The starting design was a nanobody of 115 residues, modelled with its binding loops against a strand and the neighbouring loops of ketopantoate hydroxymethyltransferase from Paenibacillus. All structures and binding outcomes described here were computed, and none came from an experiment.

Target: MDQEILNDLALHLNSRITKVVLNGVYEITDFIVKEVTASTVVLNFLIPADDVSLVTLIEVKGDNLRISSKPVNVPITSDNLMLETFDITEVTN

Starting nanobody: QLQLVESGGGLVQAGGSMRLSCAASRNIKNYYDGWHRQAPGKQRELVAKIRIDSTYYADSVKGRFTISRDNTKNTVYLQMNSLKVEDTAVYYCAAEAILKGKVYWGQGTQVTVSS

This is the structural model for those sequences.
Amino acid sequence: MDQEILNDLALHLNSRITKVVLNGVYEITDFIVKEVTASTVVLNFLIPADDVSLVTLIEVKGDNLRISSKPVNVPITSDNLMLETFDITEVTN
Amino acid sequence: QLQLVESGGGLVQAGGSMRLSCAASRNIKNYYDGWHRQAPGKQRELVAKIRIDSTYYADSVKGRFTISRDNTKNTVYLQMNSLKVEDTAVYYCAAEAILKGKVYWGQGTQVTVSS
């Protein structure tokens, strides 16, 4: 699969991402970075310590679409800058 | 460190309308925001609550009061219509940070409904 097609798939994935949801209830829509580099989607966002004390689940979502769900255990004692990436790769055997 | 400041209270005739405002010192999109009231000698009671697209109203105010939020102004409103003398109370704004387990309160604004 050509790198151009992998880039197109990453661009499409990025276009479908609308928010990050913490612990099923806390929504983040204001990304510091939301971009595609080559075939990788890069998300950078802030978790404010004033609002959140412990993150146990990070979901990346679109409109009526769950894109990823990651159980975590991250105490938030100060504002936390999070990085999530999605690499589009071909798997061959 | 979240600060809430109520305004818009005062004296109003029964059957009248009044809008309360609650200005937040920062964005409160992810909070449960609410209005509570306390009449003299009574316990503070929840009046209305809003989160994202869901709302709740106490039975005593349903159909008369409307809670709303303008996230661009970090402000929560309570529109009070068809006011009754029993609506006389100090009205408090509250914001609950669910994932922090903390409730922030405003100082209160007096609403007095005269007959």
């Amino acid at each position: 699969m050509d790198q151009e097609i992998l880039n197109d798939l990453a661009l499409h994935l990025n276009s479908r991402i609308t928010k990050v949801v913490l612990n099923g209830v806390y929504e983040i829509t204001d990304f510091i970075v939301k971009e595609v580099t080559a075939s990788t989607v890069v998300l950078n966002f802030l978790i404010p310590a004033d609002d959140v004390s412990l993150v146990t689940l990070i979901e990346v979502k679109g409109d009526n679409l769950r894109i990823s769900s990651k159980p975590v255990n991250v105490p938030i004692t100060s504002d936390n800058l999070m990085l999530e990436t999605f690499d589009i790769t071909e798997v061959t055997n | 460190q979240l600060q809430l400041v109520e305004s818009g209270g005062g004296l109003v005739q029964a059957g009248g309308s009044m809008r309360l405002s609650c200005a937040a010192s920062r964005n409160i999109k992810n909070y449960y925001d609410g209005w509570h009231r306390q009449a003299p000698g009574k316990q503070r009671e929840l009046v209305a609550k809003i989160r994202i697209d869901s709302t709740y109203y106490a039975d005593s105010v349903k159909g008369r009061f409307t809670i709303s939020r303008d996230n661009t102004k970090n402000t929560v409103y309570l529109q009070m219509n068809s006011l009754k003398v029993e609506d006389t109370a100090v009205y408090y704004c509250a914001a609950e940070a669910i994932l922090k387990g903390k409730v922030y309160w405003g100082q209160g604004t007096q609403v007095t409904v005269s007959s």

With each chain numbered sequentially, rather than by an antibody scheme, L99 of CDR3 lay against target N23, V25, Y26 and V52, and its backbone hydrogen-bonded to target S53. Next to it, K100 bonded to the backbone of target A49. In CDR1, R26 formed salt bridges with target D50 and D51, K29 hydrogen-bonded to target T29, and Y31 both touched and bonded to target D51. Binder N30 rested on target Y26 and E27, bonding to the latter's backbone. From CDR2, R51 made a hydrogen bond to the backbone of target V25.

Each mutant was made from, and compared with, the best design so far, called the template.

## Mutant 1: N30W and L99M

Together, N30W and L99M made predicted affinity far lower. The model could not place the mutant reliably, so its contacts were unknown. Tryptophan may have been too bulky where asparagine had bonded to the target strand, or flexible methionine may have fitted leucine's hydrophobic patch less well.

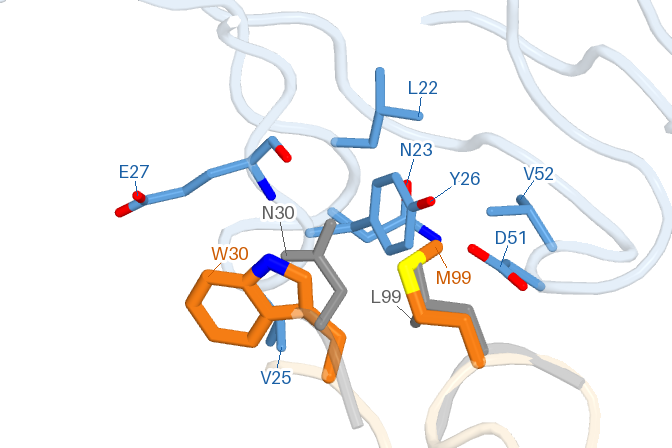
L99M and N30W near target V25, Y26, E27 and V52, with old side chains gray, new ones orange and target residues blue. Each close-up shows one of several predicted models, with close polar atoms joined by dashes; only those that persist from model to model count as bonds in the text.

## Mutant 2: R26Y and L99D

R26Y with L99D was predicted to weaken binding. No dependable pose emerged, but either change could have contributed. Tyrosine lacked the charge that had paired with target D50 and D51, while aspartate brought a charge to a position that had faced valines and an aromatic ring.

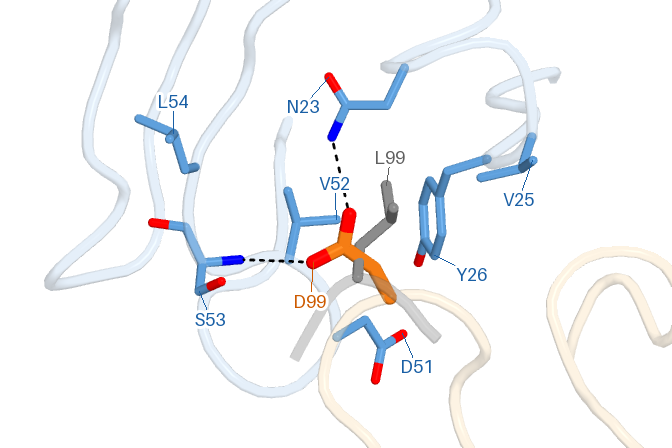
L99D beside target V25, Y26, V52 and S53.

## Mutant 3: I52L and A97P

With I52L and A97P, the nanobody was more likely to bind, by the model, and it became the template. Binder A97 had only grazed target D50 and D51, whereas proline settled against D51, as did binder K100. Binder position 52 lost its faint contact with target E27. Proline restricts the backbone and may have steadied CDR3, although neither change was tested alone.

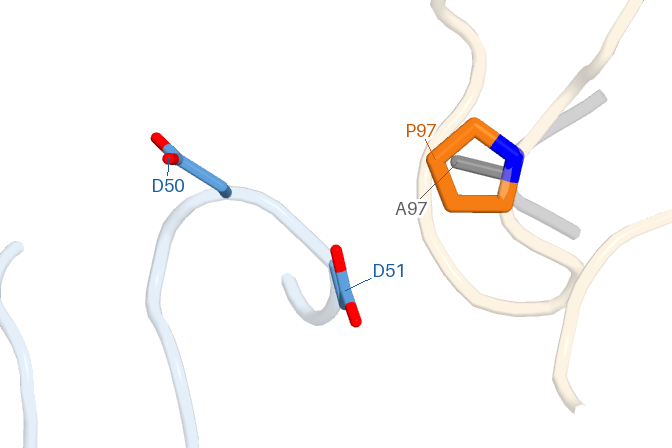
A97P next to target D50 and D51.

## Mutant 4: Y31A and R51L

Predicted affinity was lower after Y31A and R51L. Alanine gave up the tyrosine's packing and hydrogen bond with target D51, and leucine lost the arginine's by now marginal contact with target V25. New hydrogen bonds from binder L2 and Y104 to target D50 apparently did not compensate.

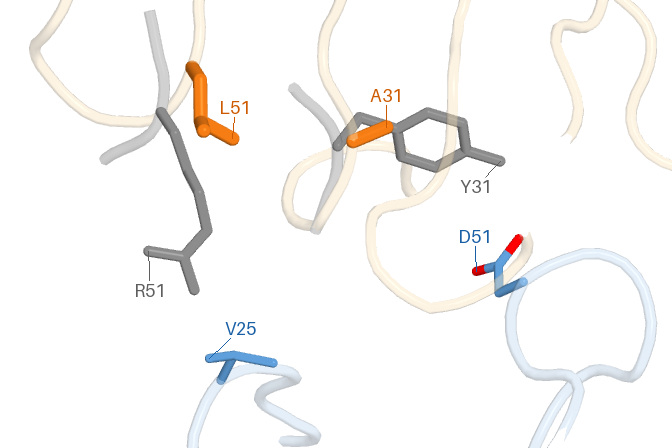
Y31A and R51L with target V25 and D51.

## Mutant 5: N30W and Y31A

Combining N30W with Y31A was predicted to weaken binding greatly. These changes replaced adjacent CDR1 side chains, one that had held target Y26 and E27 and one that had held target D51. The loop may have lost its footing on both parts of the site, though the modelled complex was too uncertain to show this.

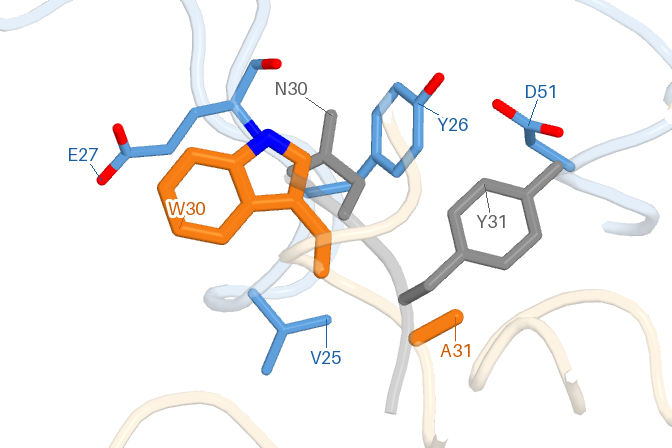
N30W and Y31A near target Y26, E27 and D51.

## Mutant 6: N30L and K100W

The model rated the mutant carrying N30L and K100W far less likely to bind, and found no convincing placement for it. Leucine is close to asparagine in size, but its side chain could not have bonded to the backbone of target E27. Tryptophan replaced a lysine that had bonded to target A49 and lain along the acidic D50 and D51.

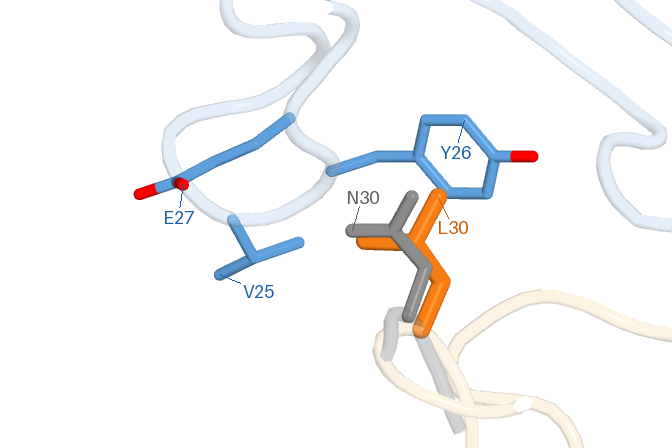
N30L laid onto the template's pose, beside target V25, Y26 and E27.

## Mutant 7: N30R and L99V

N30R and L99V sharply lowered predicted affinity, leaving the pose unresolved. Arginine was probably too long to reproduce the asparagine's bond to target E27. Valine, shorter than leucine, may have failed to span the target patch around L22, V25, Y26 and V52.

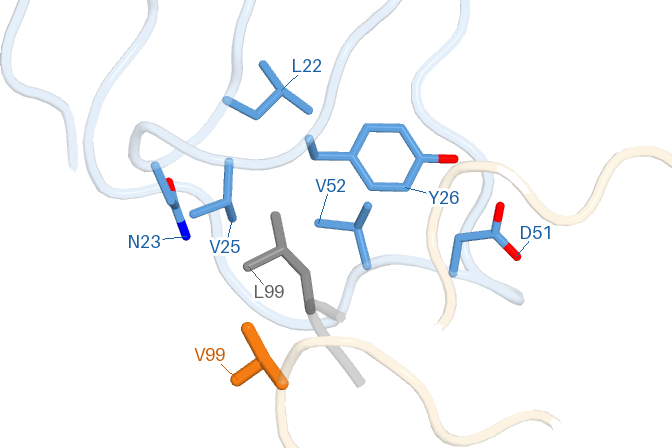
L99V superimposed on the template's pose, near target L22, V25, Y26 and V52.

## Mutant 8: I98L and L99F

Much weaker binding was predicted for I98L with L99F. In the template, these neighbours had shared the surface of target V25 and Y26, but the mutant had no trustworthy pose. Both replacements were hydrophobic, which suggested that this surface also demanded a particular shape.

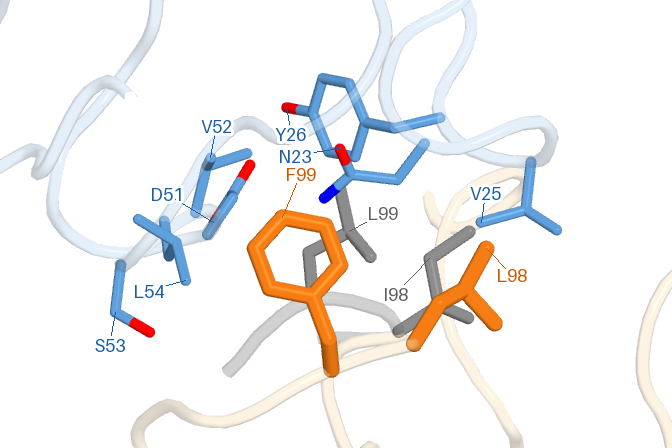
I98L and L99F with target N23, V25, Y26 and V52.

## Mutant 9: D53Y and I98P

D53Y and I98P left predicted affinity about the same, and the template was kept. Binder position 53 made no lasting contact with either side chain. Proline lay against target V25 and Y26 as isoleucine had, so its nonpolar ring seemed an adequate substitute in this combination.

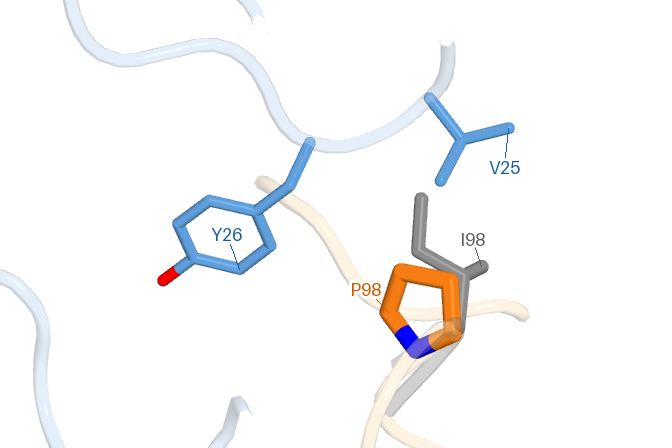
I98P beside target V25 and Y26.

## Mutant 10: Y31F and R51E

Y31F and R51E were predicted to strengthen binding, and both were carried forward. Phenylalanine lost the hydrogen bond to target D51 but kept the packing, while glutamate gave up the arginine's slight touch on target V25. Set beside mutant 4, this suggested that the ring at binder position 31 mattered more than its hydroxyl. The contacts did not explain the gain itself.

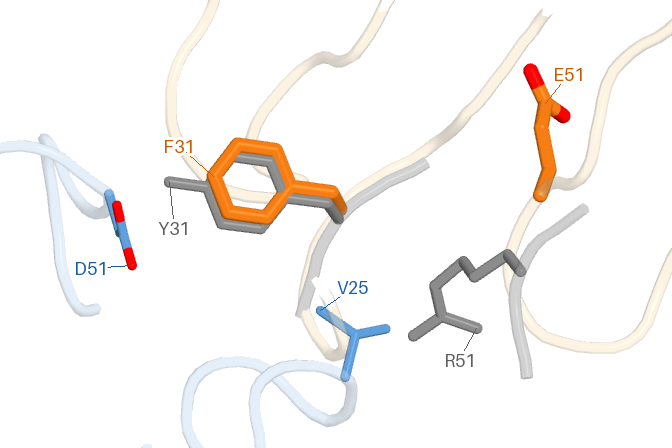
Y31F and R51E with target V25 and D51.

## Mutant 11: L99F and K100D

L99F paired with K100D made the nanobody far less likely to bind, by the model. Its position on the target was uncertain. Phenylalanine may have crowded the leucine's site, and aspartate, unable to donate the lysine's hydrogen bond to target A49, may also have been repelled by target D50 and D51.

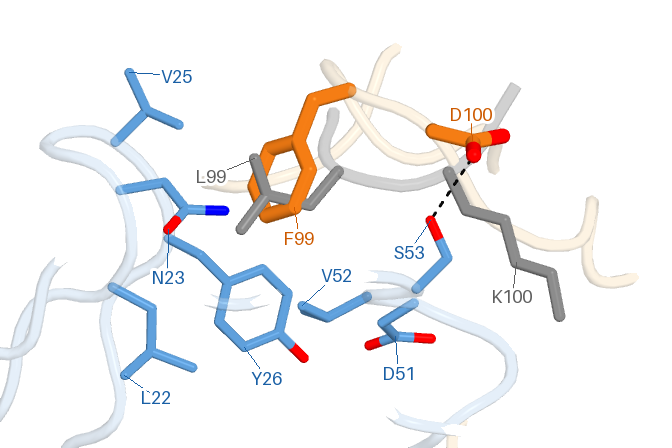
L99F and K100D near target V25, Y26, D51 and V52.

## Mutant 12: K29N and K100L

Predicted affinity fell steeply with K29N and K100L, and no reliable complex was found. The lysines had hydrogen-bonded to target T29 and A49, respectively. Losing their reach, or their positive charge near an acidic surface, was a plausible cause.

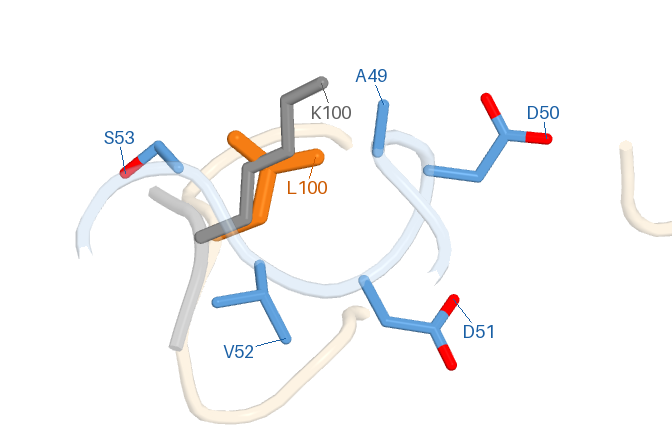
K100L beside the target loop from A49 to S53.

## Mutant 13: G101E and V103E

G101E and V103E raised predicted affinity, giving a new template. Neither position had a stable contact with the target before or after, so direct interactions offered no explanation. An effect on the shape of CDR3 was possible, since replacing glycine reduces backbone freedom.

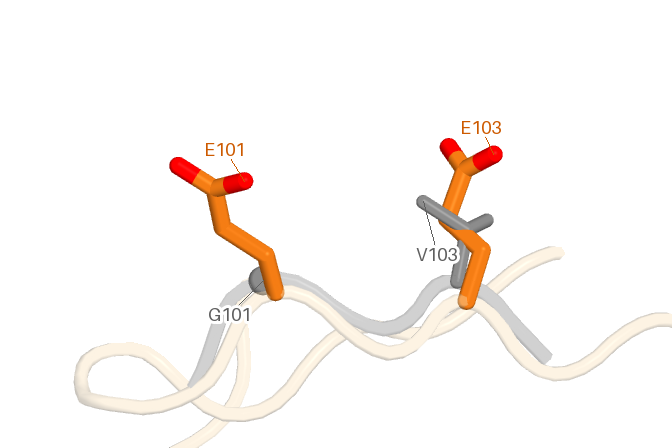
G101E and V103E, with no target residue near enough to be drawn.

## Mutant 14: N30R and L99Y

Introducing N30R and L99Y was predicted to weaken binding severely. The model could not settle on a pose. Larger side chains may have disrupted both the asparagine's bond to the backbone of target E27 and the leucine's fit, which had accompanied backbone bonding to target S53.

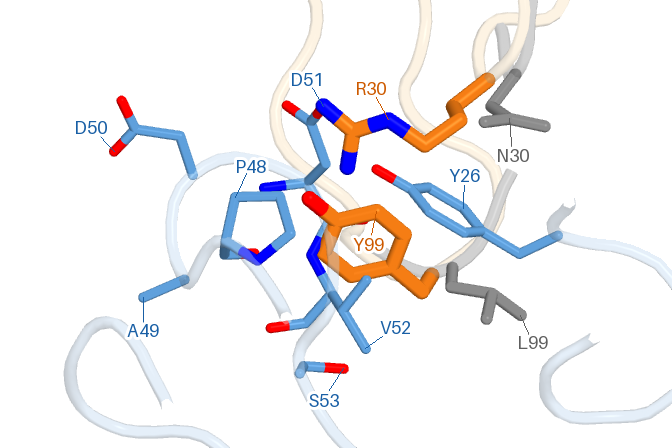
L99Y and N30R laid onto the template's pose, with target Y26 and P48 through S53.

## Mutant 15: T55I and I98P

The mutant with T55I and I98P had far lower predicted affinity. Binder position 55 stayed out of steady contact, and proline again met target V25 and Y26. Binder K100, however, shifted its packing from target V52 to D50. This hinted at a rearranged CDR3, but hardly explained so large a loss.

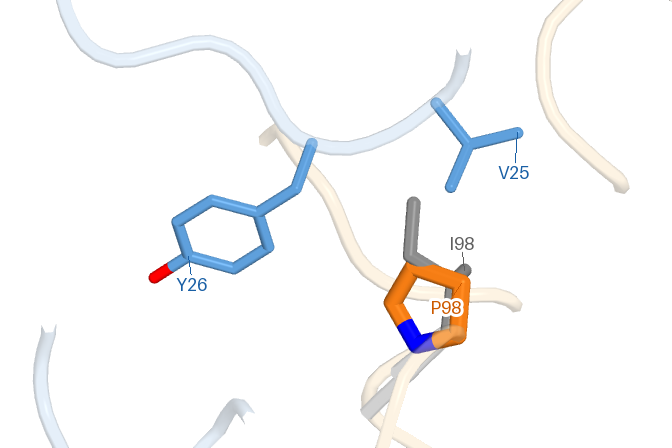
I98P with target V25 and Y26.

## Mutant 16: K29R and I98P

By the model, K29R with I98P made binding much less likely. Yet arginine kept the bond to target T29 and added packing, a salt bridge and a backbone hydrogen bond at target E27. Proline still touched target V25 and Y26, and binder K100 again moved from target V52 to D50. The repeated pattern cast suspicion on I98P.

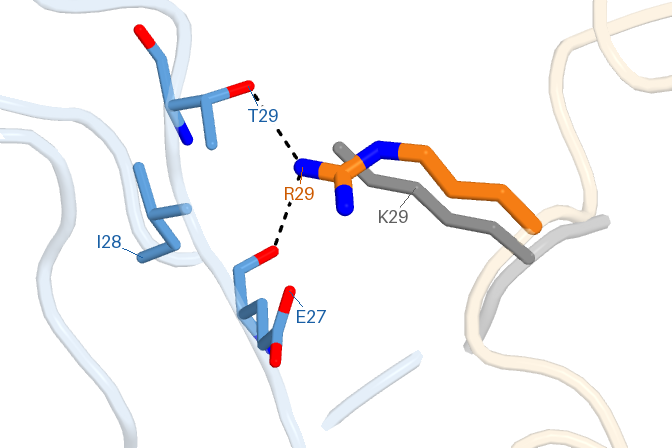
K29R near target E27, I28 and T29.

## Mutant 17: K29R and S54D

Predicted affinity was essentially unchanged by K29R and S54D, so neither was adopted. Arginine simply kept the lysine's bond to target T29, and binder position 54 formed no persistent contact. This pointed further toward I98P as the liability in mutants 15 and 16. Its tolerance in mutant 9 may have depended on the earlier template or on compensation by D53Y.

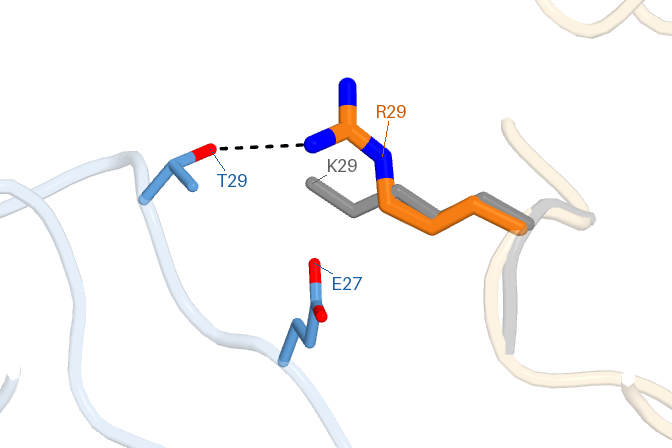
K29R with target E27 and T29.

## The final design

The best design was mutant 13, which carried Y31F, R51E, I52L, A97P, G101E and V103E. Its predicted affinity was far higher than that of the start, and its interface was modelled with confidence.

Final nanobody: QLQLVESGGGLVQAGGSMRLSCAASRNIKNFYDGWHRQAPGKQRELVAKIELDSTYYADSVKGRFTISRDNTKNTVYLQMNSLKVEDTAVYYCAAEPILKEKEYWGQGTQVTVSS

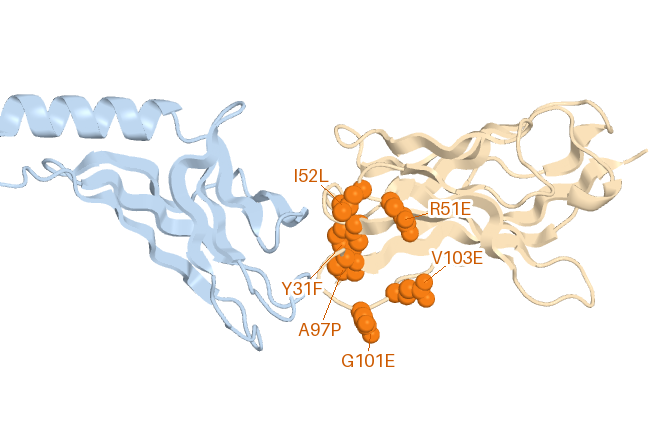
The final complex, with the target pale blue, the binder pale orange and side chains that differ from the start as orange spheres.

The predictions favored a hydrophobic centre of binder I98 and L99 against target V25 and Y26, with the L99 backbone bonded to target S53 and binder L52 also touching V25. Along the target strand and its adjoining loop, they favored hydrogen-bonding side chains: a compact asparagine at 30 for the backbone of target E27, and lysine or arginine at 29 for target T29. At the target's acidic loop, they favored rings at binder positions 31 and 97 lying against D51, with positive side chains at 26 and 100.

The changes to avoid were replacements of binder N30, L99 or K100, since every mutant containing one had lower predicted affinity and no reliable pose. Alanine at 31 and proline at 98 also looked risky. Because changes always came in pairs, these preferences remained inferences. Overall, the predictions favored preserving the central contacts and varying the residues around them.